The target is bacterial riboflavin synthase.

Target sequence: MFTGLVESTGTITQIENLGEQARYTVQLPFYAELALGDSVATNGCCLTVASLDQDTASFDILSQTLKVTSLGHLKVGSLVNLERALRPSDRLGGHFVQGHVDGTGEILDLSEHGQDHRFEVSLPESIYKYCIGKGSLAVDGISLTIAELTDNSAVFWITPHTFEHTNLADKKLGDPVNLEADLLAKYTEKLLSSKA

Starting minibinder: GKGLSKRQQRRATRKADRFAERKVEEMRGELSERELRELERKLKKFMRLIIRNFGKKMSEKDEEDLGEVMNEMLEHFELQFEALDFFAKI

The two are predicted to dock like this:
Amino acid sequence: MFTGLVESTGTITQIENLGEQARYTVQLPFYAELALGDSVATNGCCLTVASLDQDTASFDILSQTLKVTSLGHLKVGSLVNLERALRPSDRLGGHFVQGHVDGTGEILDLSEHGQDHRFEVSLPESIYKYCIGKGSLAVDGISLTIAELTDNSAVFWITPHTFEHTNLADKKLGDPVNLEADLLAKYTEKLLSSKA
Amino acid sequence: GKGLSKRQQRRATRKADRFAERKVEEMRGELSERELRELERKLKKFMRLIIRNFGKKMSEKDEEDLGEVMNEMLEHFELQFEALDFFAKI
């Protein structure tokens, strides 16, 4: 379980095809605190540490996961958003994030407006239906508040801190991003519809 | 589907209010008096928005109000799940 408060970025240093899986190696600042089997969200996708070597951790990722998430578009040198799994005593600073990517969207805008950035991401229908104006959406593992919900997209206002401390600084228009709808919103929608 | 009648909404609101009061009181040792009052207000608002919108399409305003209150209670997401669970049982 995660919060969408990105702890740091990491860099992909190796991608190795293993057939039905691929091994992605990530250089990350908290390497000394990781153990085999630990859960780390990588661009919002919960991955399990398969090996540790010096300042890197490697994750084995199923081919199907690579096909349905933006992880399959990563290359050596790509920056990724990282968050370690919550401990039972941790406070929830963002929102409840499972690390189970629901789908991907495309970046439609990431332009400077004063000190902030206007960030707009397209939403597939399967995710749009769970989005609530002023609610939360996890985008590449970043907990963001929906400032505006259009017909098929969401707009967020990105602070300088979030821009500088996540992979957003390296993103361009048209780039895919992982999306996870708020679990509370999913449950609420199910509840409201089941009473109909 | 049709939403709840006004009588059903009043009954559900009374039950939801009591649920909210009880759950927030259980947190007395963890929060200040001001924090308890704010959490109770938010939880009641959250539950009342759900009651008002059972079986109907939410208005844009109610949708935004729901999103806001959900974000205002992010530190208490487990309590929000318990509230949803409360409705699933009635």
């Amino acid at each position: 379980m995660f919060t969408g408060l990105v702890e740091s970025t990491g860099t992909i240093t190796q991608i190795e095809n293993l057939g039905e899986q691929a091994r992605y190696t990530v250089q990350l600042p908290f390497y000394a605190e990781l153990a085999l089997g630990d859960s780390v969200a990588t661009n919002g996708c919960c991955l399990t540490v398969a090996s540790l070597d010096q300042d890197t951790a490697s994750f084995d990722i199923l081919s199907q996961t690579l096909k349905v998430t933006s992880l399959g578009h990563l290359k050596v040198g790509s920056l990724v958003n990282l968050e370690r799994a919550l401990r039972p005593s941790d406070r929830l600073g963002g929102h409840f994030v499972q690390g189970h990517v629901d789908g991907t969207g495309e970046i439609l805008d990431l332009s400077e407006h004063g000190q902030d950035h206007r960030f707009e991401v397209s939403l597939p229908e399967s995710i749009y239906k769970y989005c609530i104006g002023k609610g939360s959406l996890a985008v590449d593992g970043i907990s963001l508040t929906i400032a505006e919900l259009t017909d098929n997209s969401a707009v967020f206002w990105i602070t300088p801190h979030t821009f500088e401390h996540t992979n957003l600084a390296d993103k361009k228009l048209g780039d895919p991003v992982n999306l996870e709808a708020d679990l509370l919103a999913k449950y609420t929608e199910k509840l409201l519809s089941s009473k109909a | 589907g049709k939403g709840l009648s006004k009588r059903q909404q009043r009954r559900a609101t009374r039950k939801a209010d009591r649920f909210a009061e009880r759950k927030v009181e259980e947190m007395r040792g963890e929060l200040s008096e001001r924090e308890l009052r704010e959490l109770e207000r938010k939880l009641k608002k959250f539950m009342r928005l759900i009651i008002r919108n059972f079986g109907k399409k939410m208005s844009e305003k109610d949708e935004e109000d729901l999103g806001e209150v959900m974000n205002e209670m992010l530190e208490h997401f487990e309590l929000q799940f318990e509230a949803l669970d409360f409705f699933a049982k009635i």

All structures and outcomes here are computed predictions, and none has been checked by experiment.

## Trial 1: N71E

What does N71E do in helix 3 of the starting binder?

Result: Predicted binding is weaker, so the start remains the incumbent, the best design so far. The binder's Asn71 rests against target Gly135 and hydrogen bonds to Ser136 and the backbone of Lys134. The variant cannot be placed confidently on the target. Glutamate is longer, charged and unable to donate a side-chain hydrogen bond, any of which might spoil the fit.

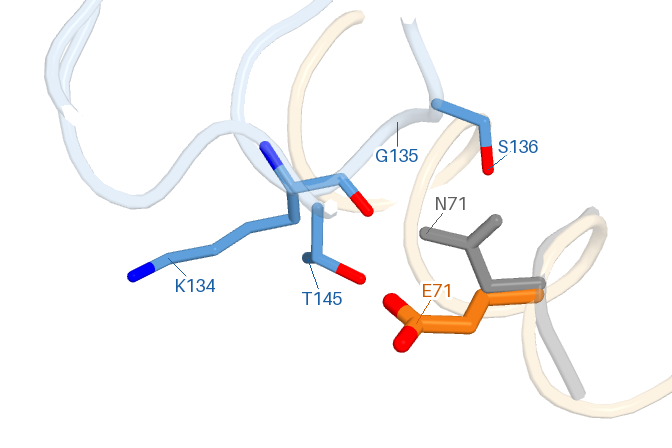
N71E laid onto the starting pose, with the old side chain gray, the new one orange, and target Lys134, Gly135, Ser136 and Thr145 blue. These views use one predicted model apiece and draw its polar contacts as dashes; the discussion ignores those that don't recur across predictions.

## Trial 2: I50F, E63F and E64R

How does the binder fare with I50F in helix 2, plus E63F and E64R in helix 3?

Result: The combination is expected to hurt and is dropped. In the incumbent, Ile50 grazes target Leu191 and Leu192, Glu63 grazes target Ile132 and Gly133, and Glu64 lies against target Lys134. The variant has no reliable pose. The new rings may crowd the interface, or arginine may repel the lysine, but these effects cannot be separated.

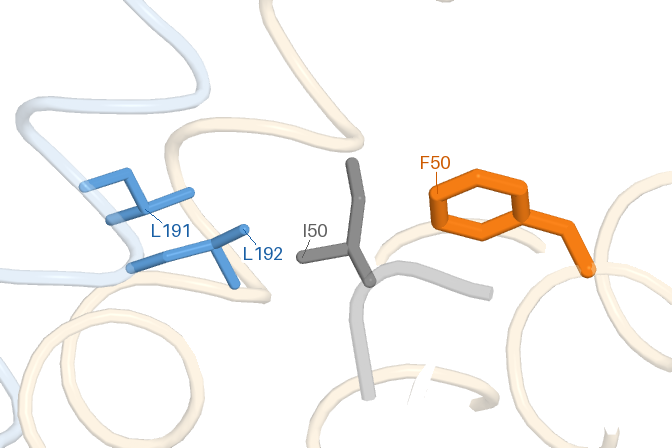
I50F laid onto the starting pose, beside target Leu191 and Leu192.

## Trial 3: F54Y, M58L and N71D

What happens when the loop mutations F54Y and M58L accompany N71D?

Result: Predicted binding is reduced, and the incumbent stays. The binder's Phe54 sits against target Leu191, Leu192 and Lys195, while its Met58 also meets Leu192. Where the variant would sit is uncertain. Losing the Asn71 amide is a plausible cause, given the first trial, though either loop mutation could contribute.

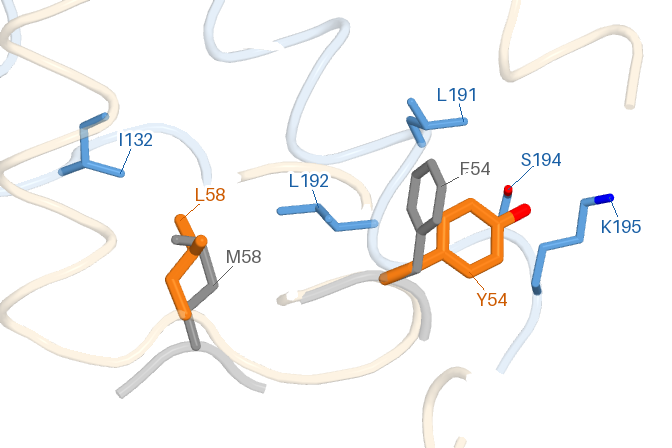
F54Y and M58L with target Ile132, Leu191, Leu192, Ser194 and Lys195.

## Trial 4: F54R

What if F54R alone replaces that loop's aromatic ring with a long, charged side chain?

Result: Predicted binding is stronger, and this becomes the incumbent. Arg54 keeps the contact with target Leu191, trades Leu192 and Lys195 for Ala196, and hydrogen bonds to Ser194. Arginine probably suits this spot because its hydrocarbon stem can cover leucine while its tip reaches polar groups. Elsewhere, binder Leu4 meets target Ala196 and binder Leu84 meets Leu191, while binder Ile90 loses its backbone hydrogen bond to Lys195.

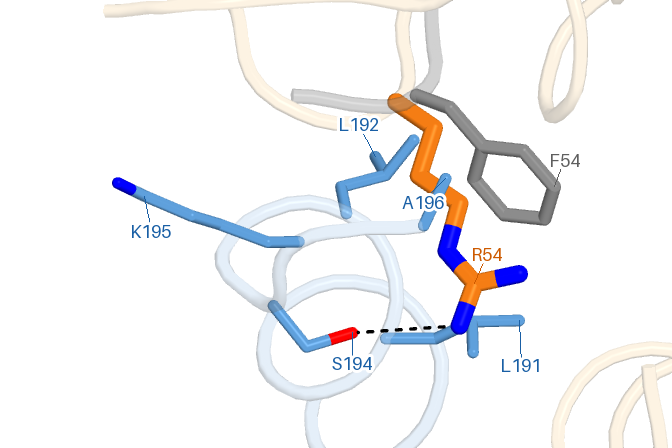
F54R beside target Leu191, Leu192, Ser194, Lys195 and Ala196.

## Trial 5: R54S

How does a short polar side chain, R54S, compare at the same position?

Result: Predicted binding is far weaker, so Arg54 stays. With serine, no dependable placement emerges. It is presumably too short to cover target Leu191 and Ala196 and reach Ser194 as arginine does, which suggests that polarity alone is not enough.

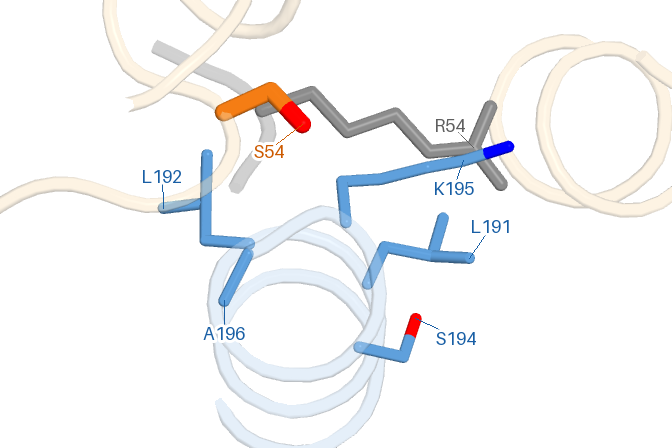
R54S near target Leu191, Ser194 and Ala196.

## Trial 6: M70Y and Q80F

What comes of adding aromatic rings through M70Y in helix 3 and Q80F in helix 4?

Result: The pair is predicted to be very harmful and is discarded. The binder's Met70 and Gln80 both lean on target Leu184, and Met70 also touches target Ala185. The variant's position is unresolved. Rigid rings may not fit where flexible chains did, though neither mutation can be blamed alone.

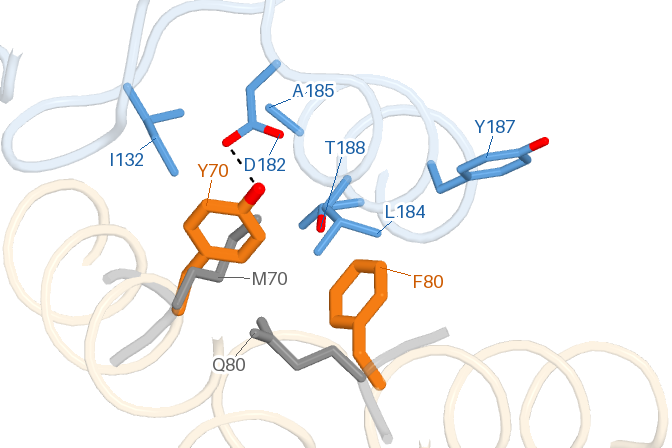
M70Y and Q80F among target Ile132, Asp182, Leu184, Ala185, Tyr187 and Thr188.

## Trial 7: F77T

What does shrinking a helix 4 side chain with F77T do?

Result: Predicted binding is improved, and the mutation is carried forward. Phe77 touched target Leu92 and Phe96, whereas Thr77 keeps only Phe96. Binder Leu4 also loses its contact with target Ala196. These losses do not explain the gain, although the ring may have been an awkward fit.

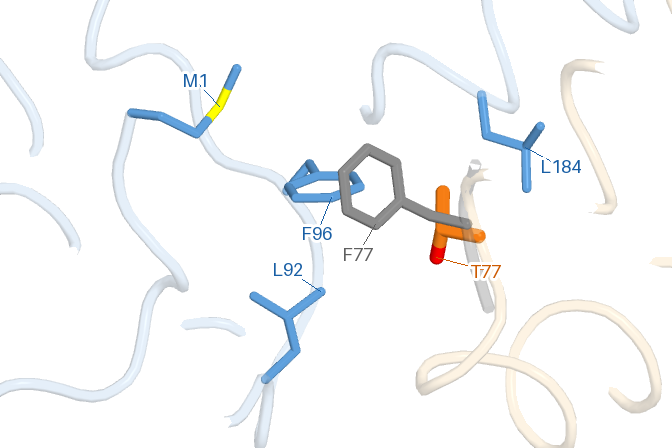
F77T with target Met1, Leu92, Phe96 and Leu184.

## Trial 8: F87L

Farther along helix 4, what is the effect of F87L?

Result: The mutation is expected to help and joins the incumbent. Leu87 lies against target Leu191, just as Phe87 did. Around it, binder Ile50 settles onto target Thr188 and Leu191, and binder Leu4 returns to target Ala196. Binder Leu84 leaves Leu191, and binder Asp85 loses its hydrogen bond to target Tyr187. The smaller hydrophobic side chain may let helix 2 approach more closely.

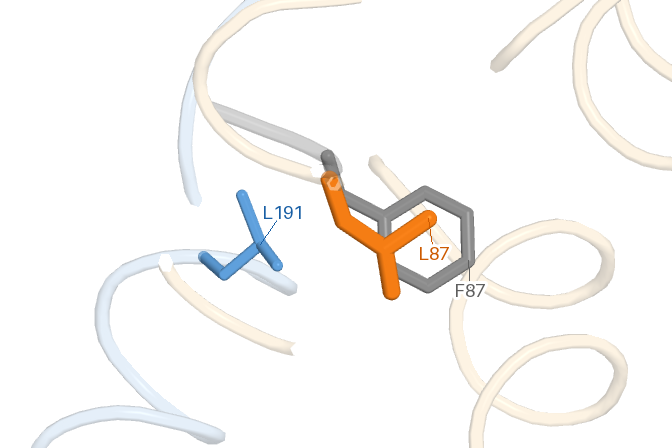
F87L beside target Leu191.

## Trial 9: I50V, E63S and L74R

How do I50V, E63S and the loop mutation L74R perform together?

Result: Predicted binding is stronger, and all three are kept. Val50 retains target Leu191 but gives up Thr188. Ser63, like the glutamate before it, only brushes target Ile132 and Gly133. Leu74 rested on target His95, whereas Arg74 skims Leu92, Gly93 and Gly94. Binder Asn71 also recovers a hydrogen bond to target Ser136 that had lapsed since the start. That may contribute, but no single mutation can take the credit.

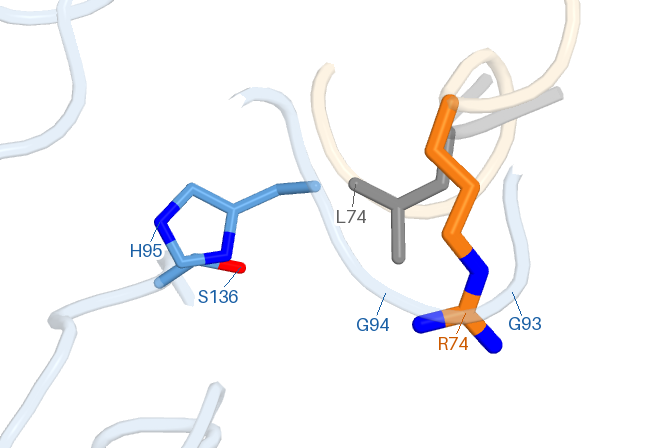
L74R with target Gly93, Gly94, His95 and Ser136.

## Trial 10: L84N

What if L84N places a polar amide on the target-facing side of helix 4?

Result: Predicted binding is sharply reduced, and leucine stays. Leu84 nestles against target Tyr187, Thr188 and Leu191. Asn84 still touches Tyr187 and Leu191 and makes a hydrogen bond to Thr188. That bond probably cannot repay the cost of stripping water from an amide in a largely hydrophobic patch.

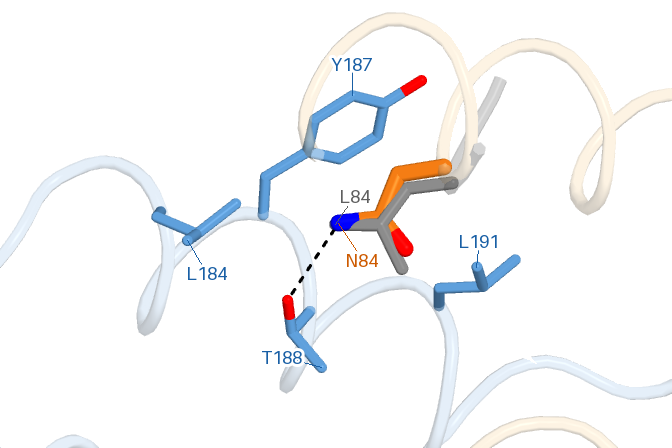
L84N among target Leu184, Tyr187, Thr188 and Leu191.

## Trial 11: E60K and S63N

What follows from pairing E60K with S63N in helix 3?

Result: The pair is predicted to be helpful, giving a new incumbent. Where Ser63 made only glancing contact, Asn63 sits against target Ile132 and hydrogen bonds to the backbone of Gly133. Binder Leu66 now meets Ile132 too. Position 60 has no consistent target contact as either residue. The contacts point toward Asn63, but the charge reversal at position 60 could also matter.

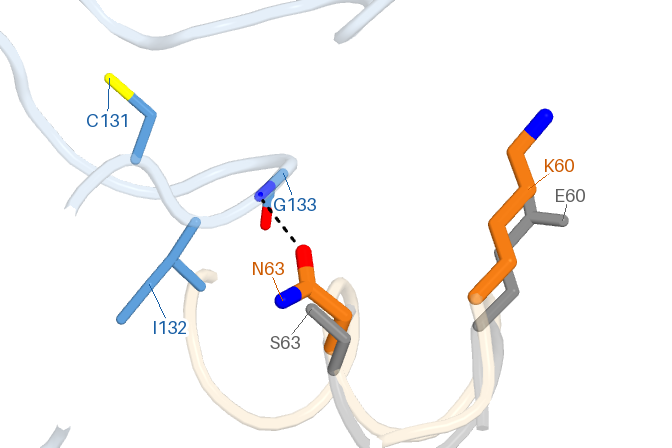
S63N and E60K with target Cys131, Ile132 and Gly133.

## Trial 12: L84R

How does the longer, charged side chain of L84R behave in helix 4?

Result: This is expected to hurt a great deal, and the incumbent stands. Leu84 contacts target Tyr187 and Thr188. Arg84 stretches across target Leu184, Tyr187 and Leu191, hydrogen bonding to Thr188 and the Leu184 backbone. Binder Arg54 also gains a bond to the Leu191 backbone. The penalty for partly burying a charge likely outweighs these additions.

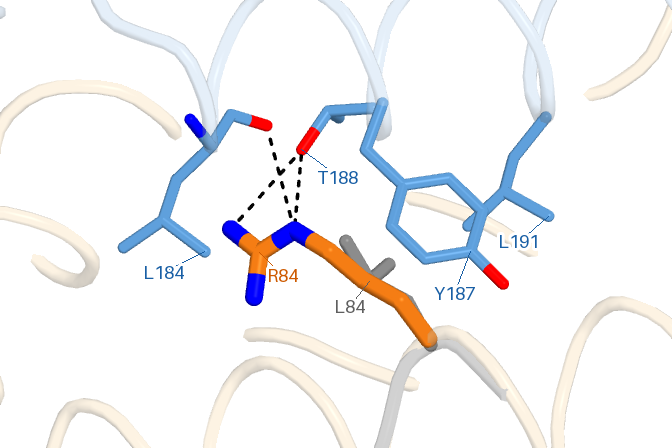
L84R with target Leu184, Tyr187, Thr188 and Leu191.

## Trial 13: N71Y

What does N71Y, an amide exchanged for a phenol ring, do in helix 3?

Result: Predicted binding is weaker, so asparagine is retained. Tyr71 makes no lasting target contact, giving up Asn71's fit against target Gly135 and its hydrogen bonds to Lys134 and Ser136. Together with the glutamate and aspartate variants, this suggests a site suited to a compact, neutral amide.

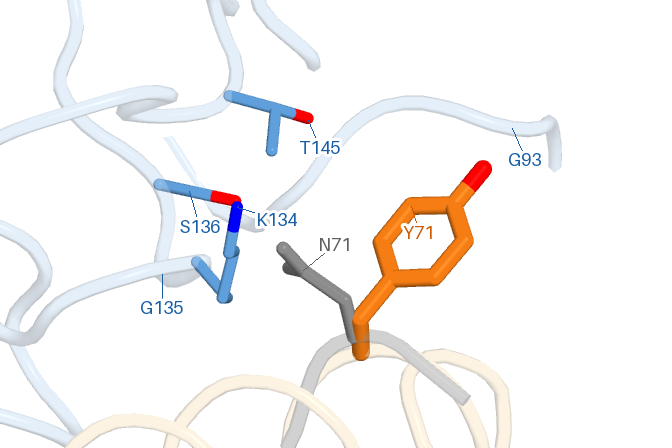
N71Y near target Gly93, Lys134, Gly135, Ser136 and Thr145.

## Trial 14: E64R and F81Y

What happens with E64R in helix 3 and F81Y in helix 4?

Result: Predicted binding is much weaker, and neither is kept. Glu64 touches target Gly133 and Lys134, while Arg64 touches only Lys134, bringing like charges together. Tyr81 preserves phenylalanine's contacts with target Leu183, Leu184 and Tyr187 and adds a hydrogen bond to the Leu184 backbone. Binder Asn71 loses its bond to target Ser136. Repulsion, a buried hydroxyl or both could be responsible.

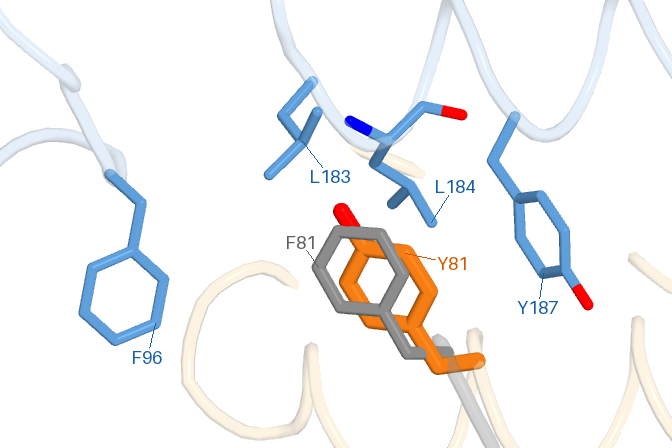
F81Y among target Phe96, Leu183, Leu184 and Tyr187.

## Trial 15: L4P

Near the binder's N-terminus, what does L4P do?

Result: Predicted binding is essentially unchanged, and the incumbent keeps Leu4. Proline touches target Ala196 just as leucine does. This loop contact at the very end of the target chain seems to place few demands on side-chain shape.

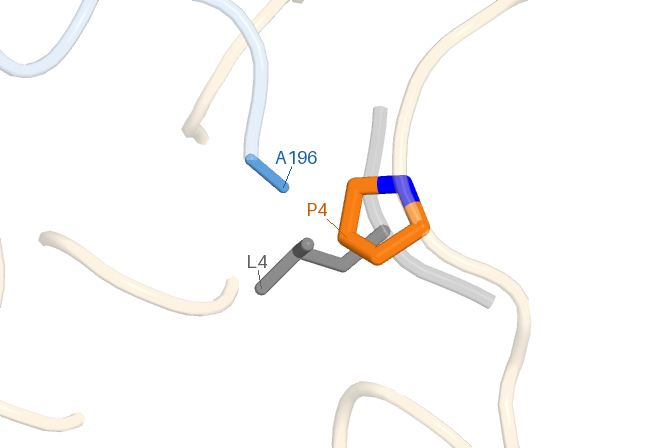
L4P beside target Ala196.

## Trial 16: K56F

What if K56F swaps a loop lysine for a hydrophobic ring?

Result: The mutation is predicted to be harmless, but offers no clear gain and is not adopted. Lys56 only grazes target Leu192, and Phe56 finds no steady partner. Binder Arg54 picks up a hydrogen bond to the backbone of target Lys195, without evident benefit. Position 56 probably lies too far out to matter much.

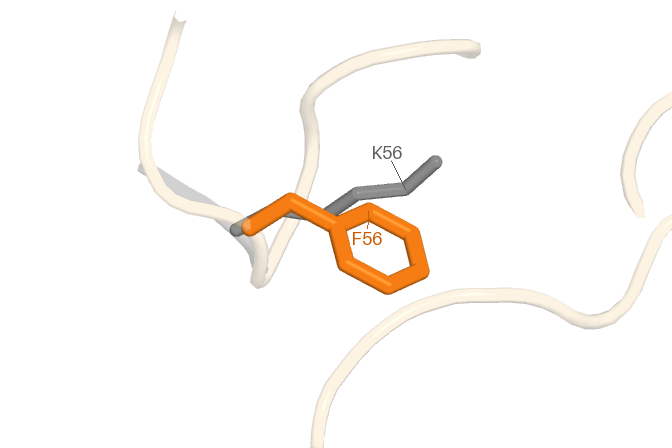
K56F, with no target residue close enough to be drawn.

## Trial 17: N63T

How does N63T, one small polar residue for another, affect helix 3?

Result: Predicted binding is reduced, so Asn63 remains. Thr63 still lies against target Ile132 but lacks the hydrogen bond to the Gly133 backbone, and binder Leu66 loses touch with Ile132. Threonine's hydroxyl probably cannot reach as far as the amide. This single mutation supports a role for Asn63 in the earlier paired gain.

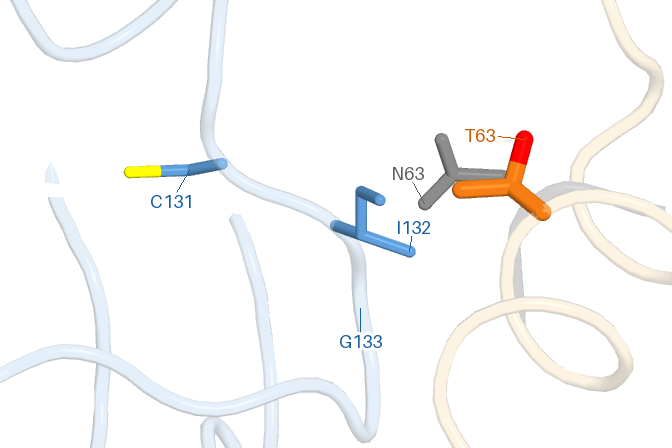
N63T beside target Cys131, Ile132 and Gly133.

## Trial 18: L84H

What does the polar ring introduced by L84H do in helix 4?

Result: It is predicted to be harmful, and Leu84 stays. His84 keeps leucine's contacts with target Tyr187 and Thr188, adds Leu191, and hydrogen bonds to the side chain and backbone of Thr188. Binder Arg54 also bonds to the Leu191 backbone. As with asparagine and arginine, new hydrogen bonds appear to be a poor exchange for leucine's nonpolar surface.

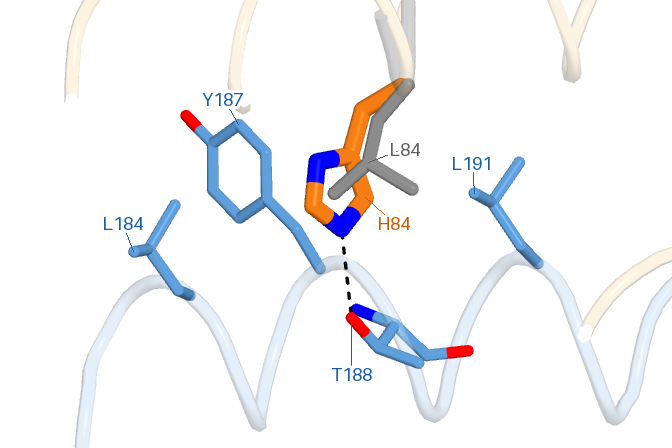
L84H among target Leu184, Tyr187, Thr188 and Leu191.

## What this target wants

The best design overall is the incumbent from trial 11, whose predicted binding is far stronger than the start's, with a confidently modelled interface. It carries I50V, F54R, E60K, E63N, L74R, F77T and F87L.

Final sequence: GKGLSKRQQRRATRKADRFAERKVEEMRGELSERELRELERKLKKFMRLVIRNRGKKMSKKDNEDLGEVMNEMREHTELQFEALDFLAKI

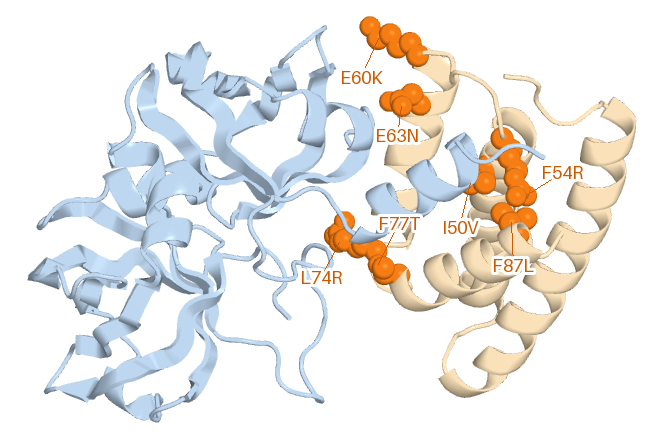
The whole final complex, with the target pale blue, the binder pale orange and side chains that differ from the start as orange spheres.

Along the target helix from Leu183 to Leu192, the predictions favor mostly nonpolar cover, supplied by the binder's Val50, Met70, Phe81, Leu84 and Leu87, with Gln80 alongside. The clearest case is position 84, where leucine outranks every polar replacement tried. At position 87, leucine is preferred to phenylalanine. Just past that helix, binder Arg54 offers a long side chain with a polar tip to target Ser194, while binder Gly55 bonds backbone to backbone with target Leu192.

Along target Ile132 to Ser136, the predictions favor asparagines at binder positions 63 and 71, where they hydrogen bond to the target backbone. The binder's Glu64 and Glu68 sit against target Lys134. By the target's Arg91 to Phe96 loop, threonine is preferred to phenylalanine at binder position 77. In the final model, binder Arg74 also bonds to the backbone of target Gly93, and binder Glu75 forms a salt bridge with Arg91, though neither is tested alone.

The predictions argue against polar residues at binder position 84, serine at 54, threonine at 63, and acidic or bulky residues at 71. Arginine at 64, tyrosine at 81 and rings at 50, 63, 70 and 80 are also suspect, but only on the evidence of combined mutations. Overall, they favor hydrogen bonds where the target offers accessible polar groups, and well-fitted nonpolar side chains on its hydrophobic helix face.